# How a two-helix minibinder meets ribosomal protein bL25

Which surface does the binder cover? It lies across one face of the large ribosomal subunit protein bL25 from Pseudomonadota, a protein that binds 5S ribosomal RNA. That face combines a basic helix, neighboring strands with both apolar and acidic side chains, and a loop rich in proline and histidine. The binder is a 66-residue minibinder: two helices joined by a short loop.

Target sequence: MVKITFNAEKREKAGKGAARACRREGRVPAVIYGGKQESVMISLHPVELEKALDTVGFYDADIEVVLDGKKHNVKCQDVQFHPVSDKPIHVDFLRK

Starting binder: QNEFERIEAAFEEEILDIFDEADEYFASSRGSLEEYEERREEFRRRLRGVVYRMRRFRRRRRRAQQ

Predicted complex (target, then binder):
């Protein structure tokens, strides 16, 4: 059974451009949504994400996102890749 | 020339705009899983359109430089 943990930071900015600010800081924007709760905007560390993507079974893995000392149990719903560089540029997490 | 660089930068901006819009959508929405998937496909379709135009521009640029 594959279990993956991400150490995330909450994105405090609202409105258009928040994802760009995250990328300018060298991180990958992501969102935790679903579970009949408000979405949470987060950022991931690119080295952790790239390592996770190389893990066999990542898209079926039980994922734990650690945010402000709280643990969120999610699954990876989608990873968006830049169409030219093939680098991951955004991640969608669905609450379990 | 600098014009080609400007046009290439504009394509990158379009790509980033699509991903920014997607981020806002998923961050602000509590729709059904079906609604999320439909919108995700719409974003993918828009991205494919940008890539098509970018490929066409690069092909024409190569011919202009011959």
């Amino acid at each position: 059974m594959v279990k993956i943990t991400f150490n995330a930071e909450k994105r405090e900015k609202a409105g258009k451009g928040a994802a760009r600010a995250c990328r300018r800081e060298g991180r990958v924007p992501a969102v935790i949504y679903g579970g009949k709760q408000e979405s949470v905007m987060i950022s991931l560390h690119p080295v952790e994400l790239e390592k996770a993507l190389d893990t066999v079974g990542f898209y079926d893995a039980d994922i734990e996102v650690v945010l402000d000392g709280k643990k969120h149990n999610v699954k990876c719903q989608d990873v968006q890749f830049h169409p030219v560089s093939d680098k991951p540029i955004h991640v969608d997490f669905l609450r379990k | 020339q600098n014009e080609f660089e400007r046009i290439e930068a504009a394509f990158e901006e379009e790509i980033l705009d699509i991903f920014d819009e997607a981020d806002e959508y998923f961050a602000s929405s509590r729709g059904s899983l079906e609604e999320y998937e439909e919108r995700r496909e719409e974003f993918r379709r828009r991205l494919r359109g940008v890539v098509y135009r970018m490929r066409r521009f690069r092909r024409r640029r190569r011919r202009a430089q011959q």

What holds the starting pair together? On binder helix 1, Glu13, Asp17 and Asp20 pair with the target's Arg20, while Phe26 packs on the target's Val31 and Tyr33. On helix 2, Arg40 reaches the target's Tyr33, Asp78 and Asp92, and Val51 rests on its Pro83.

How is each change judged? Both the structures and the better-or-worse calls are computed, the latter from interface scores on predicted complexes, and nothing here is measured.

## 1. Positions 22, 26 and 29

What do A22L + F26L on helix 1 and S29D in the loop do to the starting binder?

This mutant scores above the starting binder and becomes the parent sequence. Leu22 now packs on the target's Gln80, which Ala22 did not reach. Leu26 keeps Phe26's contacts with Val31 and Tyr33. Asp29 packs on Glu38 and Ser39 and hydrogen-bonds to Ser39, where Ser29 made only slight contact. The added contacts probably help, though the three substitutions are not separated.

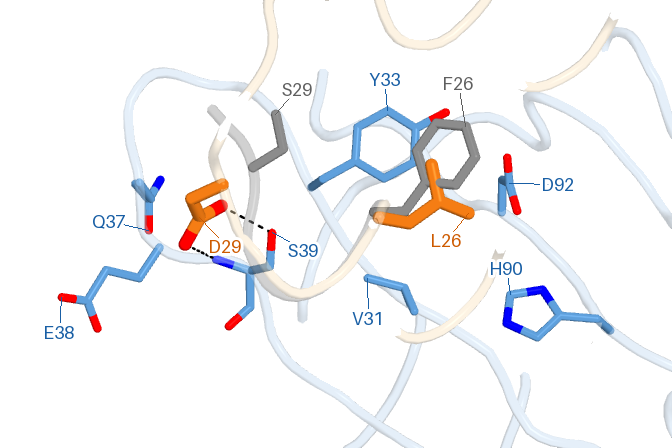
F26L and S29D beside target residues Val31, Tyr33, Glu38 and Ser39, with the old side chain gray, the new one orange and the target's residues blue. In every panel, a dashed line is a polar contact in that particular model; some don't hold up in repeat predictions, and the text doesn't count them.

## 2. Positions 20, 40, 54 and 58

How does the parent sequence respond to D20N on helix 1 with R40I + M54Y + R58Y on helix 2?

The mutant scores below the parent sequence, which stays in place. Asn20 gives up salt bridges to the target's Arg20 and Arg23 for contacts with Gly15 and Lys16. Ile40 packs on Tyr33 but loses the salt bridge to Asp92. Tyr58 gains contact with His82, Pro83 and Val84, while Tyr54 hardly meets Pro83. Lost charge pairing may explain the predicted loss, but the whole pose also shifts.

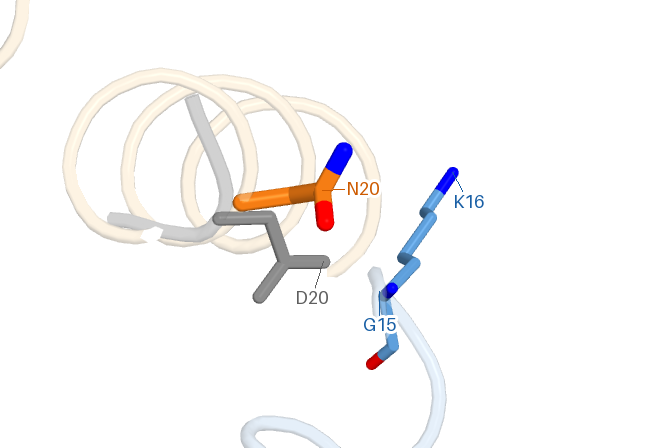
D20N beside target residues Gly15 and Lys16, with the old binder laid onto the new pose.

## 3. Positions 26, 40 and 54

What follows from L26K on helix 1 with R40D + M54L on helix 2?

A large predicted loss follows, and the parent sequence is kept. Lys26 leaves the target's Val31 and Tyr33 and packs on Asp92, though its backbone still hydrogen-bonds to Ser39. Asp40 holds none of Arg40's contacts, and Leu54 only grazes Val84. An acid at 40 probably suits the acidic Asp78 and Asp92 poorly.

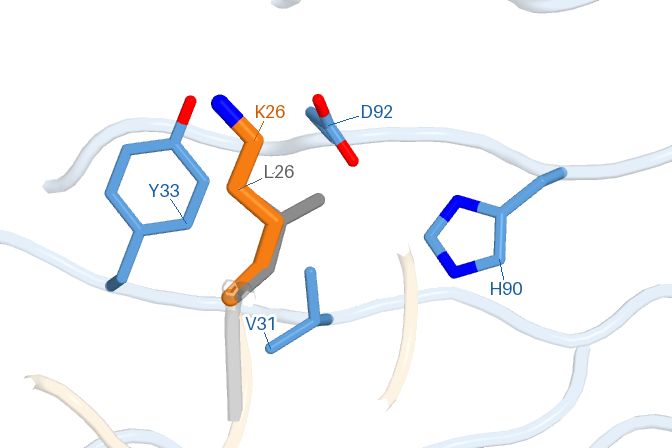
L26K beside target residues Val31, Tyr33, His90 and Asp92.

## 4. Positions 19, 23, 36 and 47

Can the parent sequence take F19Q + D23N on helix 1 and Y36K + L47Q on helix 2?

It can: the combination is predicted to boost binding and becomes the new parent sequence. Gln19 hydrogen-bonds to the target's Gln80 and still packs on Ile89. Asn23 keeps its packing on His90 but drops the salt bridge to Arg11. Lys36 stays on Tyr33 and Gln47 on Pro83. Polar Gln19 plausibly suits polar Gln80, yet Leu26 also loses Val31 and Tyr33, so the contacts explain the gain only in part.

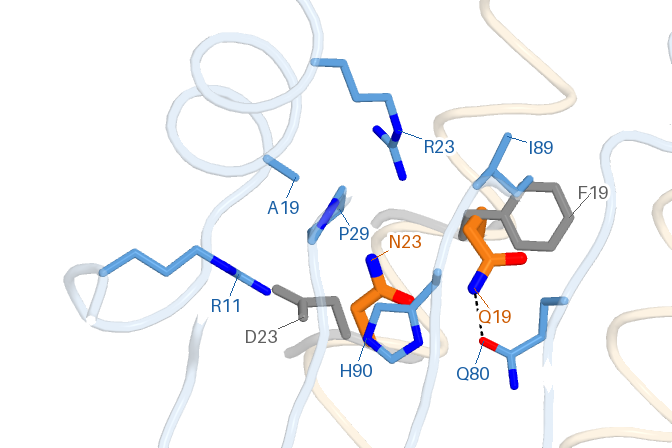
F19Q and D23N beside target residues Arg11, Gln80, Ile89 and His90.

## 5. Positions 13, 15, 47 and 51

What happens with E13F + I15F on helix 1 and Q47R + V51L on helix 2?

The mutant scores far below the parent sequence and is set aside. Phe13 packs on the target's Arg20 without Glu13's salt bridge. Phe15 trades His82 for Ile89 while keeping Pro83. Arg47 loses its packing on Pro83, whereas Leu51 retains it. Phe15's extra bulk may disturb the fit, since Gln19 and Leu22 lose contacts nearby, but no single substitution is isolated.

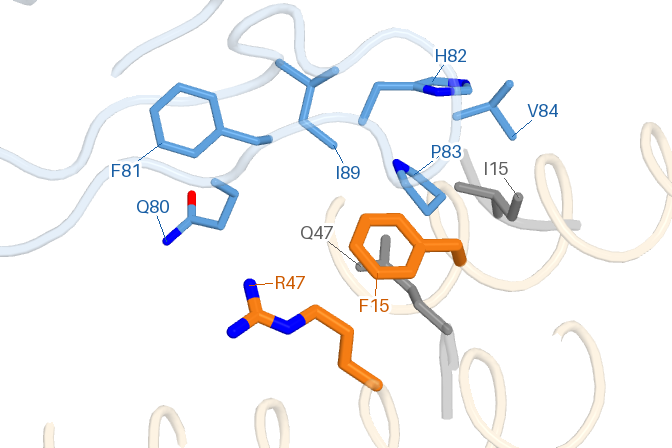
I15F and Q47R beside target residues Gln80, His82, Pro83 and Ile89.

## 6. Positions 18, 52 and 55

Do I18V on helix 1 and Y52A + R55N on helix 2 matter to the interface?

They are predicted to diminish binding, so the parent sequence remains. None of the three positions touches the target steadily before or after. Elsewhere, Phe43 even gains packing on the target's Gln80, and Met54 on Val84. The contacts do not explain this result.

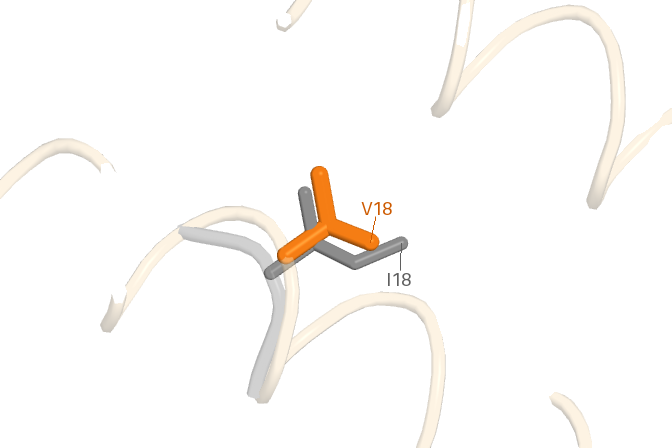
I18V, with no target residue close enough to be drawn.

## 7. Positions 13, 24 and 29

What if E13L + E24I on helix 1 join D29G in the loop?

The score is essentially unchanged, and the parent sequence is retained. Leu13 loses the salt bridge to the target's Arg20, Ile24 loses slight contacts around Gly15, and Gly29 gives up the hydrogen bond to Ser39's backbone. These contacts may each contribute little, or gains and losses may cancel.

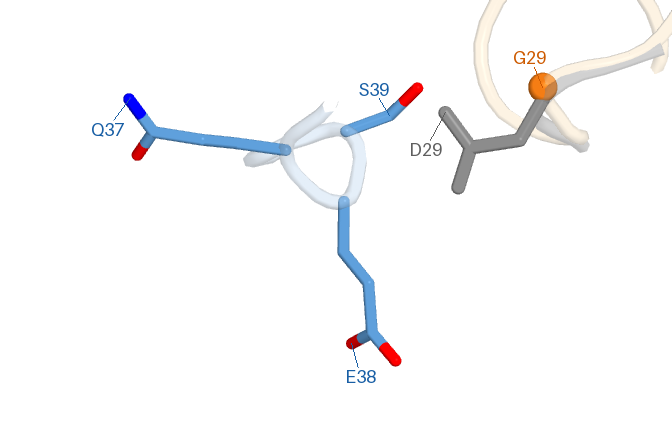
D29G beside target residues Gln37, Glu38 and Ser39.

## 8. Positions 12, 13, 23 and 24

How do E12D + E13D + N23E + E24V, all on helix 1, compare with the parent sequence?

They score level with it, so nothing is carried forward. Asp12 keeps the hydrogen bond to the target's His82 but not the packing, and Asp13 barely reaches Arg20. Glu23 adds a salt bridge to Arg11 and a hydrogen bond to His90. Val24 makes only slight contact with Gly15. The new charge pair is perhaps offset by the shorter acids' weaker contacts.

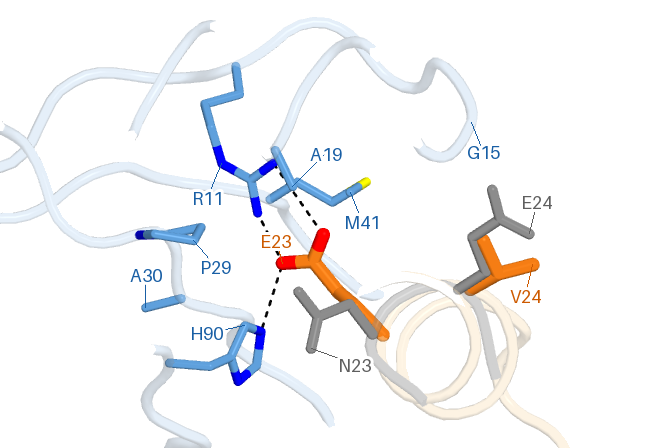
N23E and E24V beside target residues Arg11, Gly15 and His90.

## 9. Positions 13, 24 and 36

Does the parent sequence change with E13D + E24A on helix 1 and K36R on helix 2?

Again the score holds steady, and the parent sequence stays. Asp13 retains the salt bridge to the target's Arg20, and its backbone adds a hydrogen bond there. Ala24 drops Glu24's slight contacts. Arg36 packs on Tyr33 just as Lys36 does. The substitutions at 13 and 36 preserve charge, which probably explains the small effect.

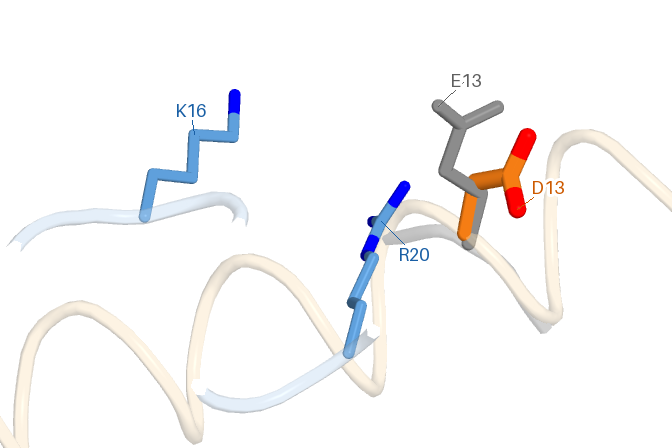
E13D beside target residues Lys16 and Arg20.

## 10. Positions 12, 23, 24 and 31

What do E12D + N23D + E24V on helix 1 and G31A in the loop bring?

They bring a predicted loss, leaving the parent sequence in place. Asp12 still hydrogen-bonds to the target's His82, and Asp23 gains a salt bridge to Arg11 and a hydrogen bond to His90. Val24 touches the target only lightly, and position 31 not at all. Leu22 loses Gln80, but the contacts as a whole do not account for the drop.

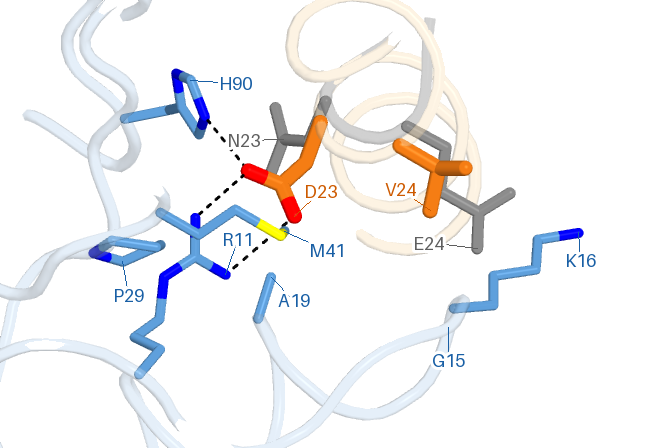
N23D and E24V beside target residues Arg11, Gly15, Lys16 and His90.

## 11. Positions 19, 23 and 40

How do Q19M + N23H on helix 1 and R40H on helix 2 fare?

This mutant scores far below the parent sequence, which is kept. Met19 still packs on the target's Gln80 but loses the hydrogen bond. His23 gains a broad set of contacts, including Arg11, Val31 and Met41. His40 hydrogen-bonds to Asp92 but loses both salt bridges and the bond to Tyr33. Weaker positive charge at 40 is a likely contributor, despite the gains at 23.

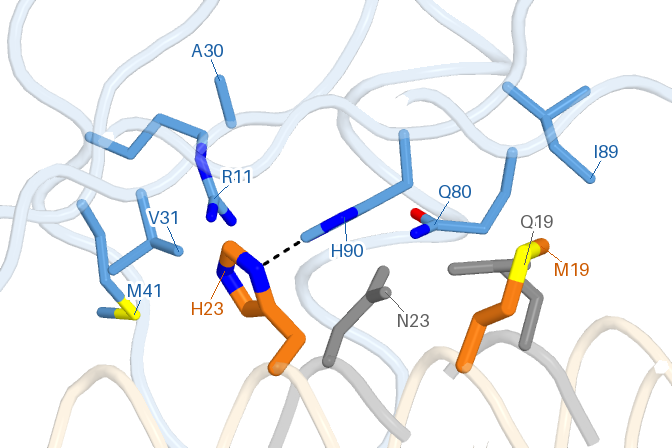
N23H and Q19M beside target residues Arg11, Met41, Gln80 and His90.

## 12. Positions 17, 23 and 29

What is the effect of D17Y + N23S on helix 1 with D29Y in the loop?

Binding is predicted to fall sharply, and the parent sequence stands. Tyr17 loses the salt bridge to the target's Arg20, and Tyr29 loses every steady contact with Glu38 and Ser39. Ser23 keeps packing on His90 and adds a hydrogen bond. Removing the negative charge at 17 may be costly, though it is not tested alone.

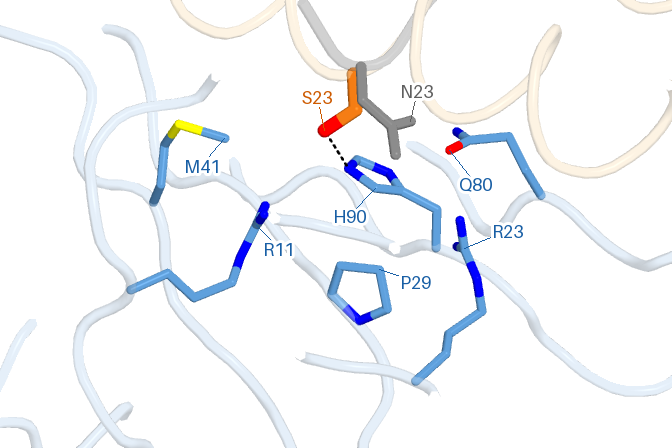
N23S beside target residues Arg11, Met41, Gln80 and His90.

## 13. Positions 13, 23, 24 and 29

Can E13D + N23D + E24A on helix 1 and D29S in the loop be combined?

Yes, with no real change in score, so the parent sequence remains. Asp13 keeps its salt bridge to the target's Arg20. Asp23 pairs with Arg11 and hydrogen-bonds to His90 and Gly15's backbone. Ala24 has only slight contacts, while Ser29 still hydrogen-bonds to Ser39. The main polar contacts survive, which fits the steady score.

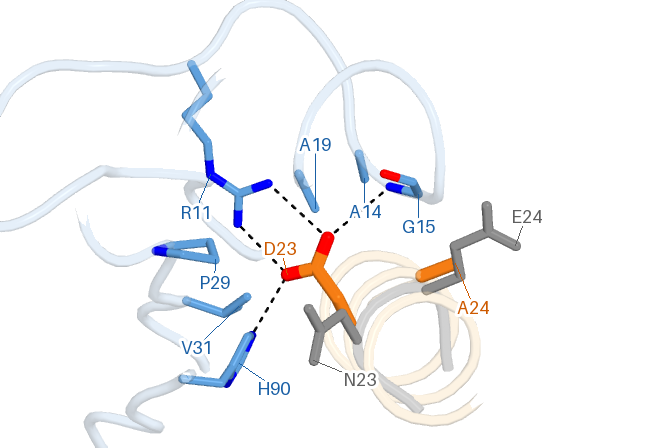
N23D and E24A beside target residues Arg11, Ala14, Gly15 and His90.

## 14. Positions 15, 24 and 26

What do I15W + E24K + L26I do along helix 1?

They are predicted to diminish binding strongly, and the parent sequence is unchanged. Trp15 packs on the target's Pro83 and Ile89 but leaves His82. Lys24 has no steady contact, and Ile26 moves from Asp92 to Tyr33. Asp20's salt bridge to Arg23 is also lost. Trp15's size may be a problem, as with Phe15, but the other substitutions could contribute.

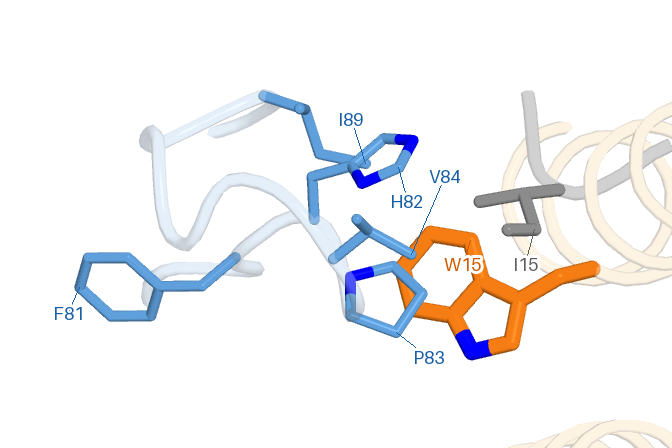
I15W beside target residues His82, Pro83, Val84 and Ile89.

## 15. Positions 13, 16 and 23

How does helix 1 tolerate E13A + L16Y + N23A?

The mutant scores on a par with the parent sequence, which carries on. Ala13 loses the salt bridge to the target's Arg20, while Tyr16 packs on Arg23, His82 and Ile89, where Leu16 made only slight contact. Ala23 still packs on His90. The larger Tyr16 surface perhaps compensates for the lost polar contacts.

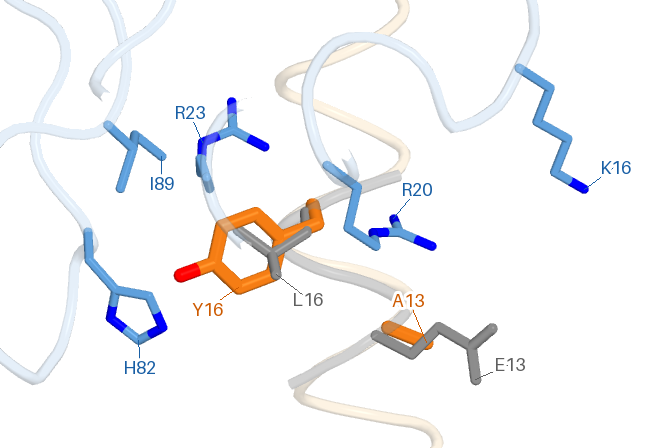
L16Y and E13A beside target residues Arg20, Arg23, His82 and Ile89.

## 16. Positions 13, 26 and 51

What becomes of the complex with E13N + L26A on helix 1 and V51T on helix 2?

It scores far below the parent sequence, which is retained. The prediction no longer settles on a dependable arrangement, so new contacts cannot be read. In the parent sequence, Glu13 pairs with the target's Arg20, Leu26 packs on Asp92 and Val51 packs on Pro83. Less apolar bulk at 26 may matter, but the cause is not isolated.

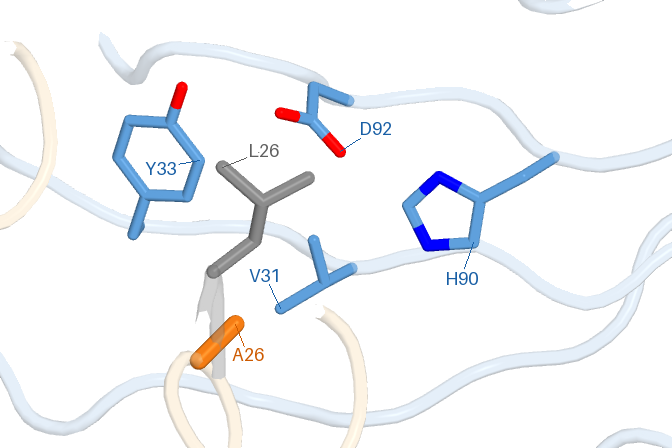
L26A beside target residues Val31, Tyr33, His90 and Asp92.

## 17. Positions 2, 24 and 43

What do N2S near the start, E24V on helix 1 and F43T on helix 2 change?

Together they give a predicted gain and form the new parent sequence. Val24 touches only the target's Gly15, and slightly, where Glu24 also brushed Ala14 and Lys16. Positions 2 and 43 have no steady target contact before or after. The contacts therefore do not explain the improvement, and it cannot be assigned to one substitution.

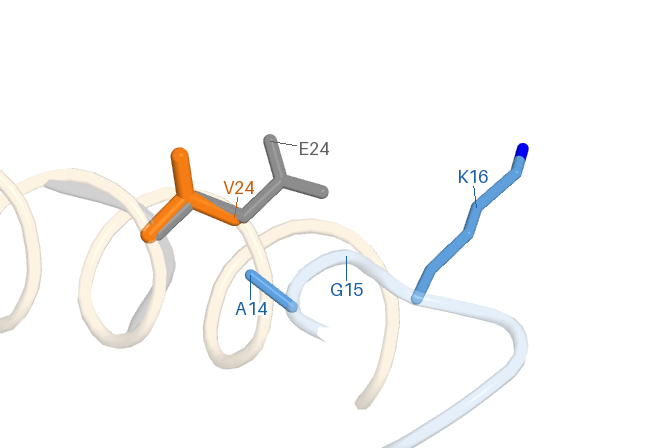
E24V beside target residues Ala14, Gly15 and Lys16.

## 18. Positions 19, 27 and 29

How does the parent sequence take Q19M + A27F on helix 1 and D29N in the loop?

The score drops far below it, so none of these is adopted. Met19 loses the hydrogen bond to the target's Gln80. Phe27 packs on Ala14, Ser39 and Met41, but its backbone no longer hydrogen-bonds to Ser39. Asn29 has only slight contact with Glu38 and Ser39. Phe27 is much larger than Ala27 and may crowd this close approach.

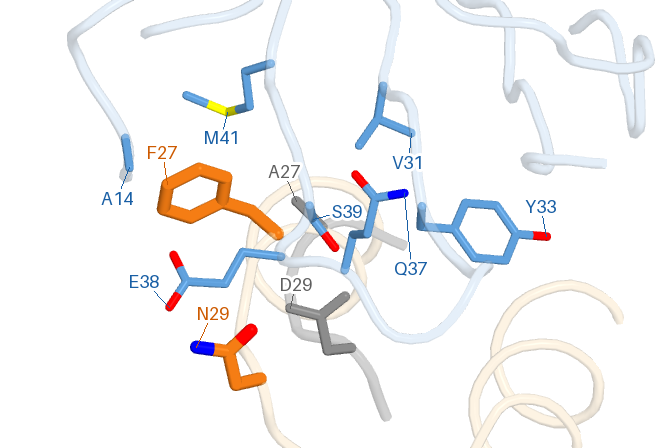
A27F and D29N beside target residues Ala14, Glu38, Ser39 and Met41.

## 19. Positions 13, 22, 23 and 27

What results from E13K + L22E + N23R + A27L on helix 1?

A large predicted loss results, and the parent sequence is kept. No reliable placement emerges, so the new contacts are unknown. The parent residues pair with the target's Arg20, pack on Gln80 and His90, and approach Ser39 and Met41. Lys13 would bring positive charge toward Arg20, a plausible source of repulsion, though four substitutions change together.

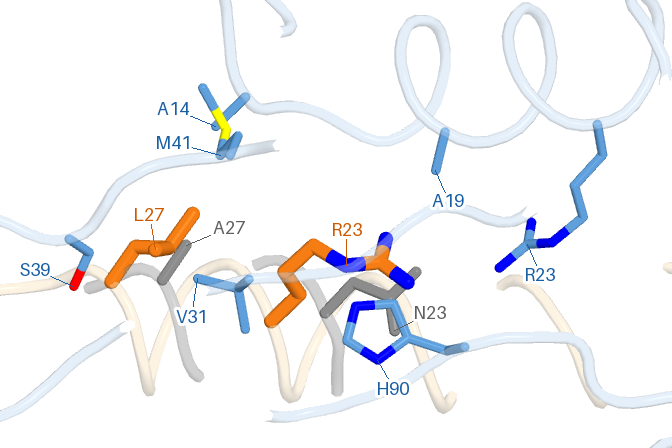
N23R and A27L beside target residues Arg23, Ser39, Met41 and His90.

## The design that remains

Which sequence ends up best? It is the parent sequence formed at mutant 17, which scores far above the starting binder.

Final binder: QSEFERIEAAFEEEILDIQDELNVYLASDRGSLEEKEERREETRRRQRGVVYRMRRFRRRRRRAQQ

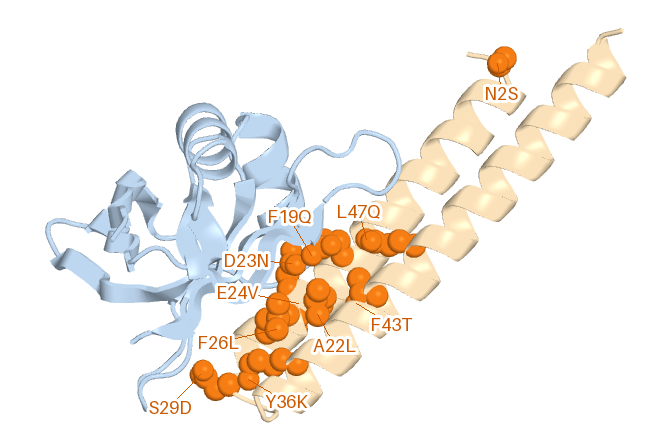
The whole final complex, with the target pale blue, the binder pale orange and the side chains that differ from the start shown as orange spheres.

## What does this target want from a binder?

The predictions favor Arg at binder position 40, facing the target's Tyr33, Asp78 and Asp92: Ile, Asp and His all appear only in losing mutants. They also favor acids at 17 and 20, facing Arg20 and Arg23, though each rests on one combined test. Glu13 is less critical, since Asp, Leu and Ala all occur in mutants that hold level.

Along the rest of helix 1, moderate apolar side chains look best at 15, 22 and 26, and a small Ala at 27. Phe or Trp at 15, Lys, Ile or Ala at 26, and Phe or Leu at 27 all accompany large losses. Gln at 19 suits Gln80, and both mutants with Met there fall far.

Some positions are more forgiving. Position 23 accepts Asn, Glu, Asp or Ala in mutants that hold level, and 24 accepts small or apolar residues. Asp29 reaches Ser39, yet Ser and Gly also appear without loss. Lys or Arg at 36 rests on Tyr33, and Val51 suits Pro83.

What should be avoided? Mainly acid near Asp78 and Asp92, added positive charge near Arg20, and oversized side chains at 15 and 27. Because every mutant combines substitutions, these are leanings to test singly, not settled rules.